A leucine on one strand of the target lay between two loops of the starting nanobody, touched by a tyrosine from CDR1 and an arginine from CDR3. The target was an RCK C-terminal domain-containing protein from a Clostridiales bacterium. All structures and outcomes here were computed, and none was measured.

Target sequence: MKNNKKAEEESESSGKIIIEVPVCADSQIDNKMLKDIKLPENCLVVSIKRGNKEIIPRGNVLIKSGDILILLVNEKEEALMKERLLNMTGKPII

Starting nanobody: QVQLQESGGGLVQAGGSLRLSCAASGSSISDLYAGWYRQAPGKQREFVAISDSSFGIAAGSVKGRFTISRDNAKNTVYLQMNSLEPEDTAVYYCNVRENYDYYWGQGTQVTVSA

Modelled complex:
């Protein structure tokens, strides 16, 4: 099996997946508007869960700690992209 | 400027299937993300599925049962819903988005009876 290229198992959705990423206090994106956040290339927020609510991710929505971001990312880059996103949502801006 | 018209909703028995259509006019959707959201009584509008010209994916809660697709020549997005459950009862809204600006249809009611 050459290389675990999961993207080849496909593939109705062929090349993208949805992941969930929690937002921590004092992260790079806490208290920023979605339009002002510089997300990695090929990431798209499709929903935000806040407590029992689901918020449409319009550009003027302020991201808050405790939010769970629901993101569309490339399947081939899932592990790397998740790591990058967790750095943005779990660490202070350096 | 883009206008969206959903169709295909209705009453269906649990375990049944239904196909929703969303016809866009006023602008081409071929370069836009298009998707489906739904709103059950007393709840917030929630994400169901999203597509672009080359892929589609459904939310985890309906993955394996719902499939989004599109026909760019007809400027139309579809939602195939299989193995429907009463919990899928909701108004289904089509949307397109430019970055973080959303354009919505008026919704189509789907009712799943036991």
């Amino acid at each position: 099996m050459k290389n675990n290229k999961k993207a080849e198992e496909e593939s109705e959705s062929s090349g993208k997946i949805i992941i969930e990423v929690p937002v921590c206090a004092d992260s790079q994106i806490d208290n920023k508007m979605l339009k002002d956040i510089k997300l990695p290339e090929n990431c798209l927020v499709v929903s935000i869960k806040r407590g029992n609510k689901e918020i449409i991710p319009r550009g003027n929505v302020l991201i808050k700690s405790g939010d769970i971001l629901i993101l569309l990312v490339n399947e081939k880059e899932e592990a790397l992209m998740k790591e990058r996103l967790l750095n943005m949502t779990g660490k202070p801006i350096i | 400027q883009v206008q969206l018209q959903e169709s295909g909703g209705g009453l269906v028995q649990a375990g049944g299937s239904l196909r929703l259509s969303c016809a866009a006019s006023g602008s081409s959707i071929s370069d836009l993300y298009a998707g489906w959201y739904r709103q059950a009584p007393g709840k917030q509008r929630e994400f169901v599925a999203i597509s672009d010209s080359s892929f589609g994916i459904a939310a985890g809660s309906v993955k394996g049962r719902f499939t989004i697709s599109r026909d760019n020549a007809k400027n139309t997005v579809y939602l195939q819903m299989n193995s429907l459950e009463p919990e899928d009862t909701a108004v289904y809204y089509c949307n397109v988005r430019e970055n973080y600006d959303y354009y919505w249809g008026q919704g189509t009611q789907v009712t799943v009876s036991a």

Residues are numbered sequentially along each chain, not by an antibody scheme. That leucine was target L44, and beside it target V46 met the binder's Y37, F47 and I50. CDR2 reached the target's K16 to I18 strand, while CDR3 covered its I56 to G59 loop.

## Variant 1: N99G

Per the model, N99G in CDR3 probably enhanced recognition of the target. N99 had made no lasting contact, and G99 only grazed target L44, so contacts explained little. Glycine may have let the loop bend more easily. This became the best design so far.

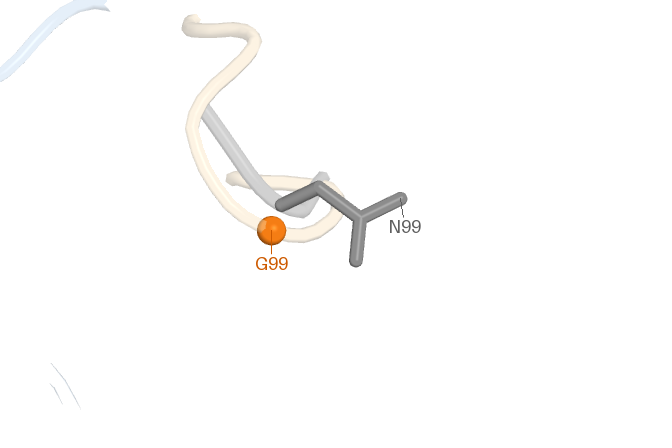
N99G, with no target residue near enough to draw; close-ups show old side chains in gray, new ones in orange and target residues in blue. The close-ups each come from a single predicted structure, whose polar contacts are dashed; the text counts only contacts that most of the models share.

## Variant 2: I57V

Relative to the best design so far, I57V in CDR2 seemed to leave predicted complex formation unaffected. Isoleucine had rested against target I17 and I18. Valine, a carbon smaller, kept only I18, while binder I50 picked up target L72. The hydrophobic contacts may have roughly balanced, and the swap was not kept.

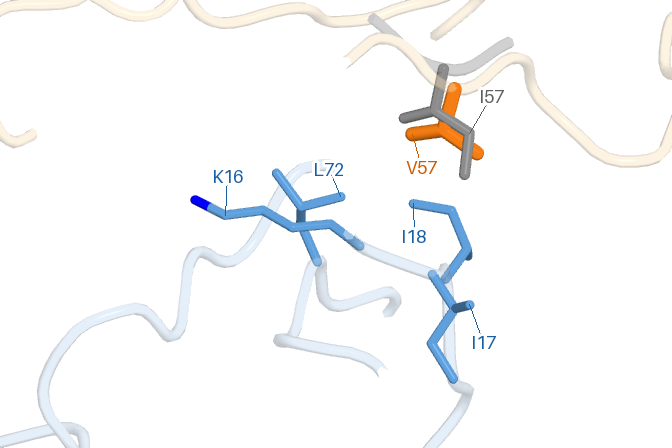
I57V with target K16, I17, I18 and L72.

## Variant 3: R97Y

With R97Y in CDR3, the binder's hold was predicted to loosen sharply. Arginine had lain against target L44 and hydrogen-bonded to the backbone of target V45, and tyrosine kept only the L44 contact. The binder shifted, its E46 leaving target E54 and its Y100 leaving target R58. In these surroundings the stiff ring may not have fitted where the flexible arginine had. R97 stayed.

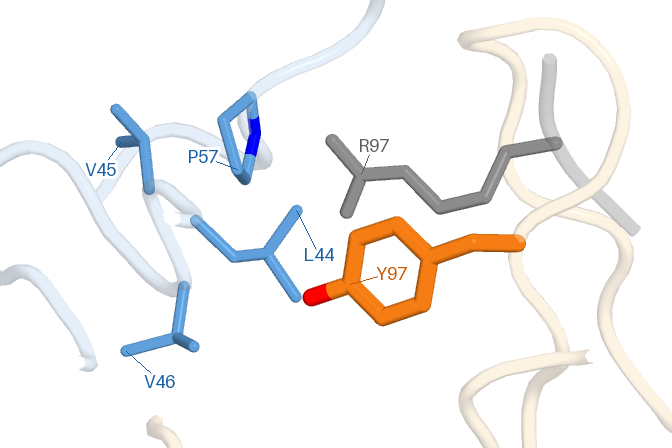
R97Y with target L44, V45, V46 and P57.

## Variant 4: Y33L, F55L and R97F

Together, Y33L in CDR1, F55L in CDR2 and R97F in CDR3 probably impaired recognition severely, according to the model. It could not place this variant reliably, leaving the new contacts unknown. Binder Y33 and R97 had flanked target L44 and hydrogen-bonded to target K16 and V45 respectively, while F55 had touched K16. The replacement side chains could form no hydrogen bonds, but no single swap could be blamed. All were dropped.

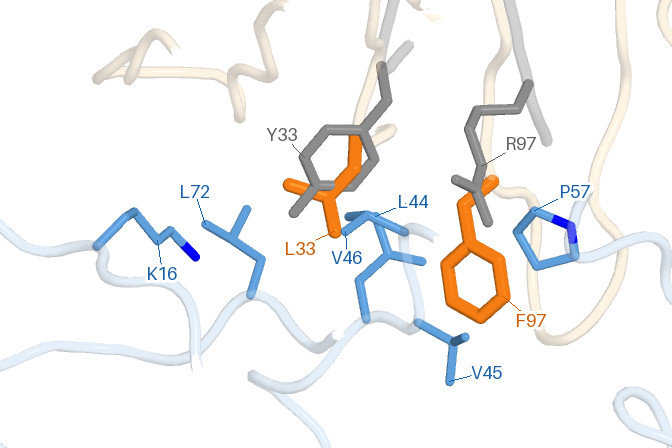
Y33L and R97F with target K16, L44, V45, V46, P57 and L72.

## Variant 5: F55L, R97Y and Y102L

Compared with the best design so far, F55L in CDR2 plus R97Y and Y102L in CDR3 seemed to favor complex formation in the prediction. L55 kept target K16 and added S14, and Y97 lay against target L44 without arginine's hydrogen bond. Y102 had spanned target I56, P57 and R58, whereas L102 met only R58.

Elsewhere, binder I50 gained target L44 and L72, and binder D52 reached target K16. Binder Y33 lost its hydrogen bond to K16, and Y100 left target R58. Since R97Y alone had fared badly, its effect apparently depended on its companions, with the smaller residue at 102 perhaps making room. All three swaps were carried forward.

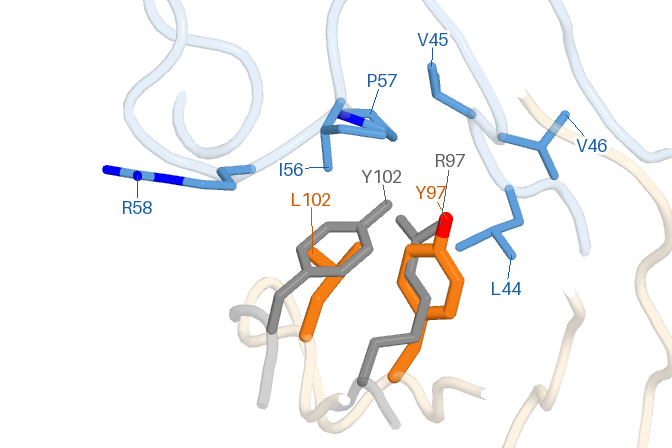
Y102L and R97Y with target L44 to V46 and I56 to R58.

## Variant 6: I50W

Once I50W was present in CDR2, the modelled hold weakened greatly. Isoleucine had nestled against target L44, V46 and L72, and with tryptophan no dependable binding arrangement emerged. The large indole was probably too bulky for this closely fitted hydrophobic patch. I50 stayed.

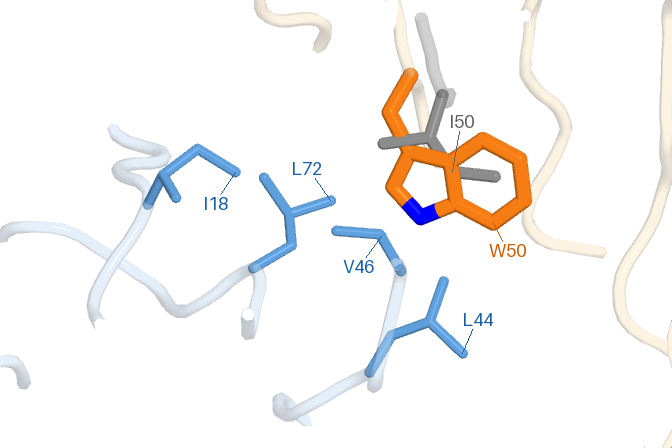
I50W with target I18, L44, V46 and L72.

## Variant 7: Y33W

The model suggested that Y33W in CDR1 left recognition intact. Tryptophan kept tyrosine's contacts with target L44 and L72 and added K16. Binder I57, Y97 and Y100 gained target L72, P57 and L39 respectively, but Y100 lost target K35 and G59, and L102 lost R58. There seemed to be room for a larger ring but no net benefit, so Y33 remained.

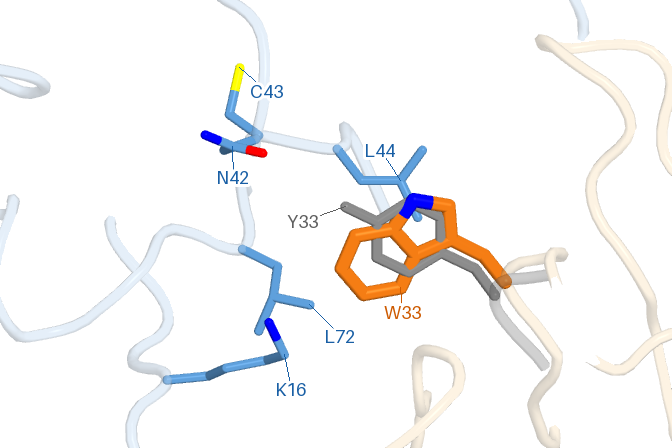
Y33W with target K16, N42, C43, L44 and L72.

## Variant 8: I50N

Against the best design so far, I50N in CDR2 appeared to strongly disfavor the predicted complex. Asparagine still touched target V46 and L72 but lost L44. Though close to isoleucine in size, it put a polar amide among hydrocarbon side chains, where shedding water was probably costly. Together with the tryptophan result, this suggested that both size and hydrophobicity mattered here. The swap was discarded.

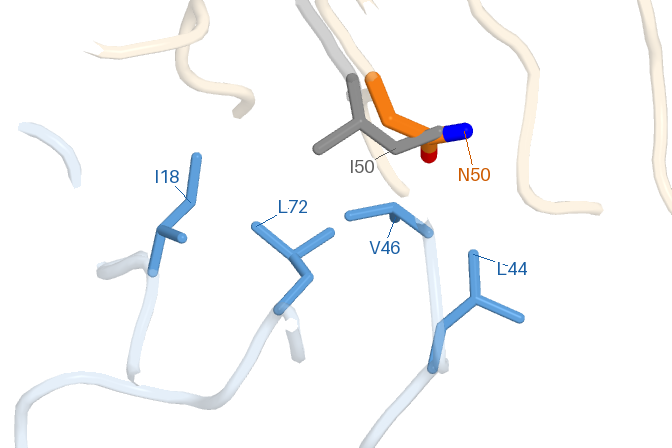
I50N with target I18, L44, V46 and L72.

## Variant 9: Y97P

With Y97P in CDR3, the hold was expected to become far looser. Tyrosine had covered target L44, and the proline variant could not be positioned with confidence. Proline has little reach and no backbone NH, so it may have both uncovered L44 and distorted the base of the loop. Y97 was retained.

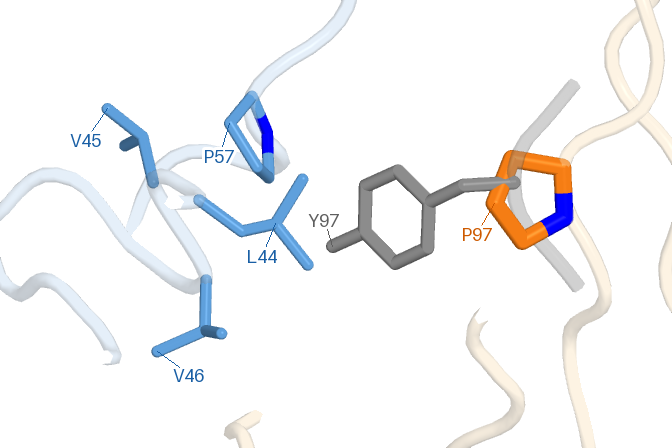
Y97P, laid onto the earlier design's pose, with target L44, V45, V46 and P57.

## Variant 10: L32Y, I57V and L102V

By the model's estimate, L32Y in CDR1, I57V in CDR2 and L102V in CDR3 together badly impaired recognition. Position 32 made no stable contact before or after. V57 kept target K16 and I18 and traded I17 for L72, while V102 touched target R58 as leucine had. Binder L55 gained target G15, and Y100 lost target G59.

These modest changes did not explain so large a drop. I57V had been neutral in an earlier design, which cast some suspicion on the other swaps without isolating either. None was kept.

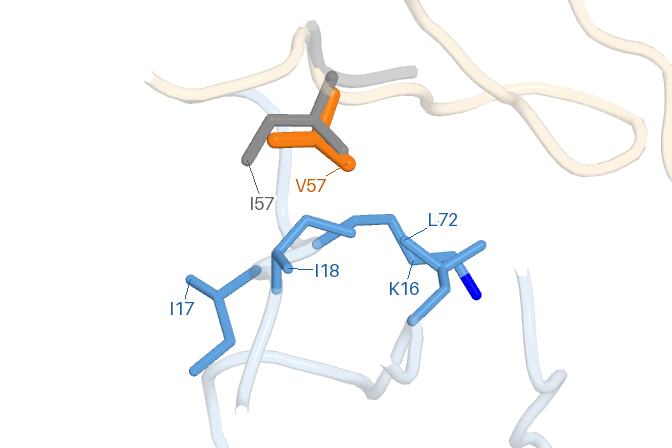
I57V with target K16, I17, I18 and L72.

## Variant 11: L55Q

Relative to the best design so far, L55Q in CDR2 seemed to make no difference to modelled complex formation. Leucine had touched target S14 and K16. Glutamine gave up K16, stayed against S14 and hydrogen-bonded to the backbone of target S13 and S14. This loop apparently accepted polar contacts as readily as nonpolar ones. L55 stayed.

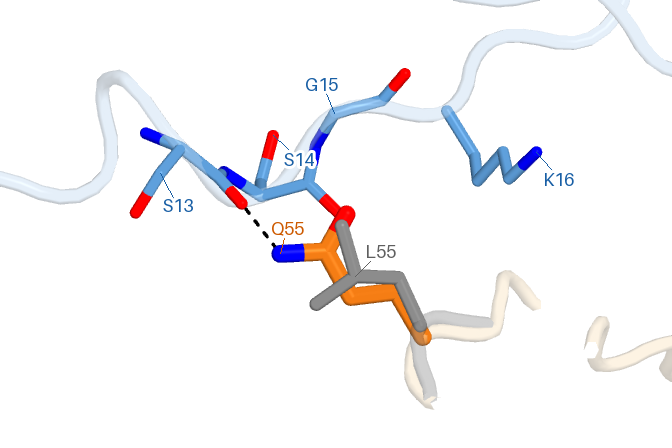
L55Q with target S13, S14, G15 and K16.

## Variant 12: L102I

With L102I in CDR3, the predicted hold stayed about the same. Isoleucine kept leucine's contact with target R58 and added P57. The two isomers offer similar hydrophobic bulk, which may be why the different branching mattered little. Leucine was retained.

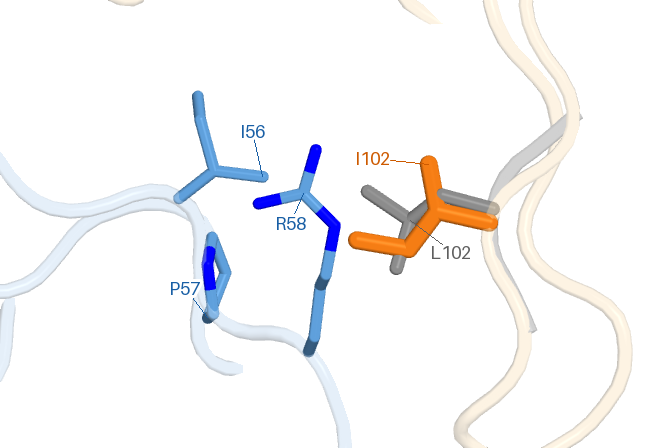
L102I with target I56, P57 and R58.

## Variant 13: Y33W, Y97I and Y100L

Per the model, Y33W in CDR1 with Y97I and Y100L in CDR3 probably did serious harm to recognition. No trustworthy complex was obtained. Binder Y33 had touched target L44 and L72, and Y97 had also met L44. Y100 had lain against target L34, K35 and G59, with a backbone hydrogen bond to G59. As Y33W alone had been tolerated, losing the CDR3 rings was the likelier cause, though their effects could not be separated. The swaps were dropped.

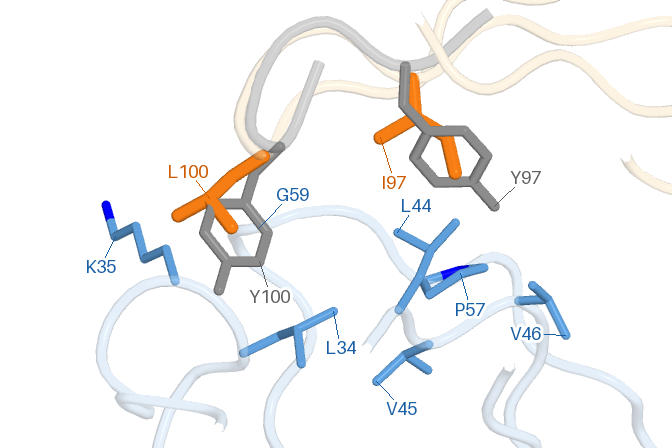
Y100L and Y97I with target L34, K35, L44, V45, V46, P57 and G59.

## Variant 14: D31G

Compared with the best design so far, D31G in CDR1 appeared to favor the predicted complex. Neither residue touched the target consistently, and the contact changes came in CDR3. Y97 gained target P57. Y100 gained target L39 and L44 and no longer lay against K35 or G59, though its backbone bond to G59 survived. L102 left target R58.

In this model, both tyrosines also hydrogen-bonded to the backbone of target V45. Removing the charge or freeing the CDR1 backbone may have helped CDR3 settle, but the link was uncertain. D31G was carried forward.

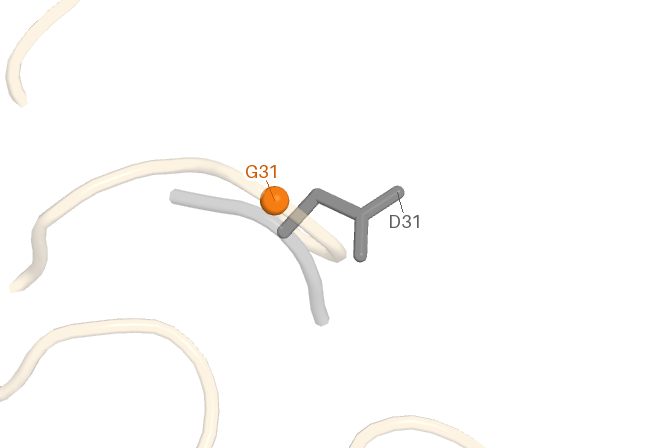
D31G, with no target residue near enough to draw.

## Variant 15: I57V, Y100D and L102Y

When I57V in CDR2 was combined with Y100D and L102Y in CDR3, the computed hold loosened drastically. V57 again traded target I17 for L72. Y100 had contacted target L34, L39, L44, V45 and P57, whereas D100 merely brushed K35 and G59. Y102 spread beyond leucine's contact with target P57 to L34, L44 and R58, and bonded to the V45 backbone.

The binder moved, its Y97 lost target P57 and the V45 bond, and its R45 approached the like-charged target R58. A short, charged aspartate plausibly suited the hydrophobic site poorly, but that swap was not tested alone. None was kept.

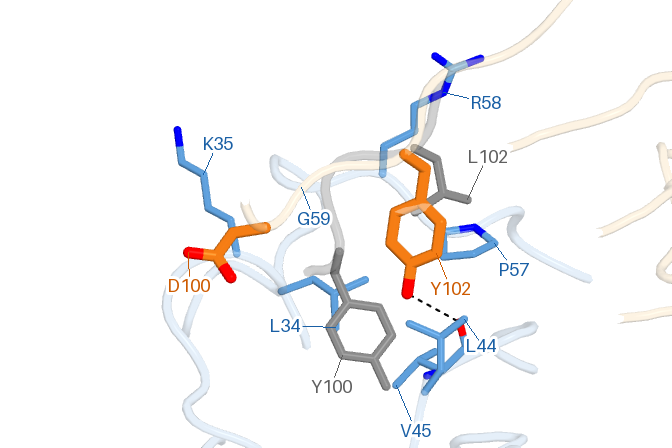
Y100D and L102Y, with the old binder laid onto the new pose, beside target L34, K35, L44, V45, P57, R58 and G59.

## Variant 16: A34T

The model indicated that A34T in CDR1 probably left recognition unchanged. Neither alanine nor threonine made a persistent target contact, so the slightly larger, polar side chain apparently had little bearing on the interface. A34 stayed.

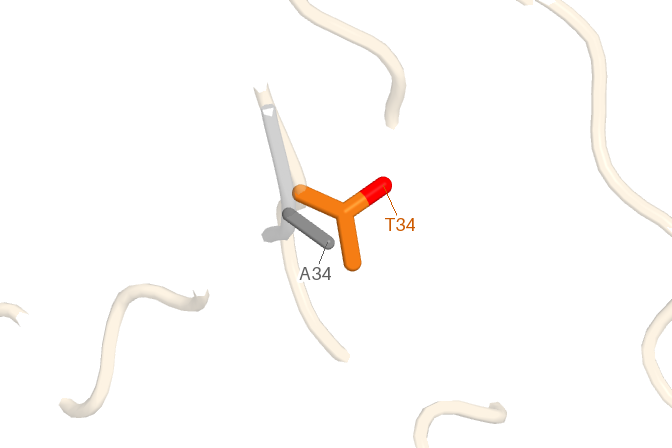
A34T, with no target residue near enough to draw.

## The resulting design

The best design overall was variant 14, carrying D31G, F55L, R97Y, N99G and Y102L. It was predicted to bind far better than the starting nanobody, with a confidently modelled interface.

Final sequence: QVQLQESGGGLVQAGGSLRLSCAASGSSISGLYAGWYRQAPGKQREFVAISDSSLGIAAGSVKGRFTISRDNAKNTVYLQMNSLEPEDTAVYYCNVYEGYDLYWGQGTQVTVSA

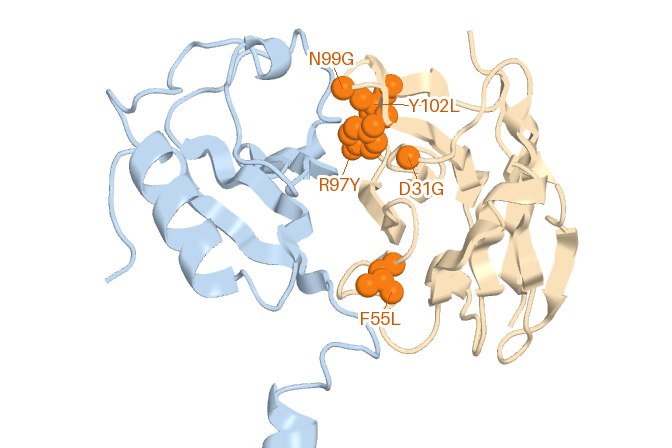
The whole final complex, with the target in pale blue, the binder in pale orange and side chains that differ from the start as orange spheres.

## What the target wanted

The predictions favored close hydrophobic cover over target L44, V46 and L72. Binder I50 met all three, and a medium-sized aliphatic side chain seemed necessary there. Position 33 accepted either tyrosine or tryptophan. In CDR3, tyrosines at 97 and 100 combined ring contacts on target L44 and P57 with hydrogen bonds to the V45 backbone. Y97 was favored only once accompanied by L55 and L102.

The framework also carried the interface, although it was never varied. Binder Y37, R45 and W104 met target I56, Y37 and F47 met V46, and Q44 and F47 bonded to target E54. In CDR2, D52 formed a salt bridge with target K16.

The edges allowed more choice, with leucine or glutamine at binder position 55, isoleucine or valine at 57, and leucine or isoleucine at 102. Glycine was favored at 31 and 99, despite little or no direct contact. The predictions argued against a bulky or polar residue at 50, proline at 97, and combinations that removed the ring at 100.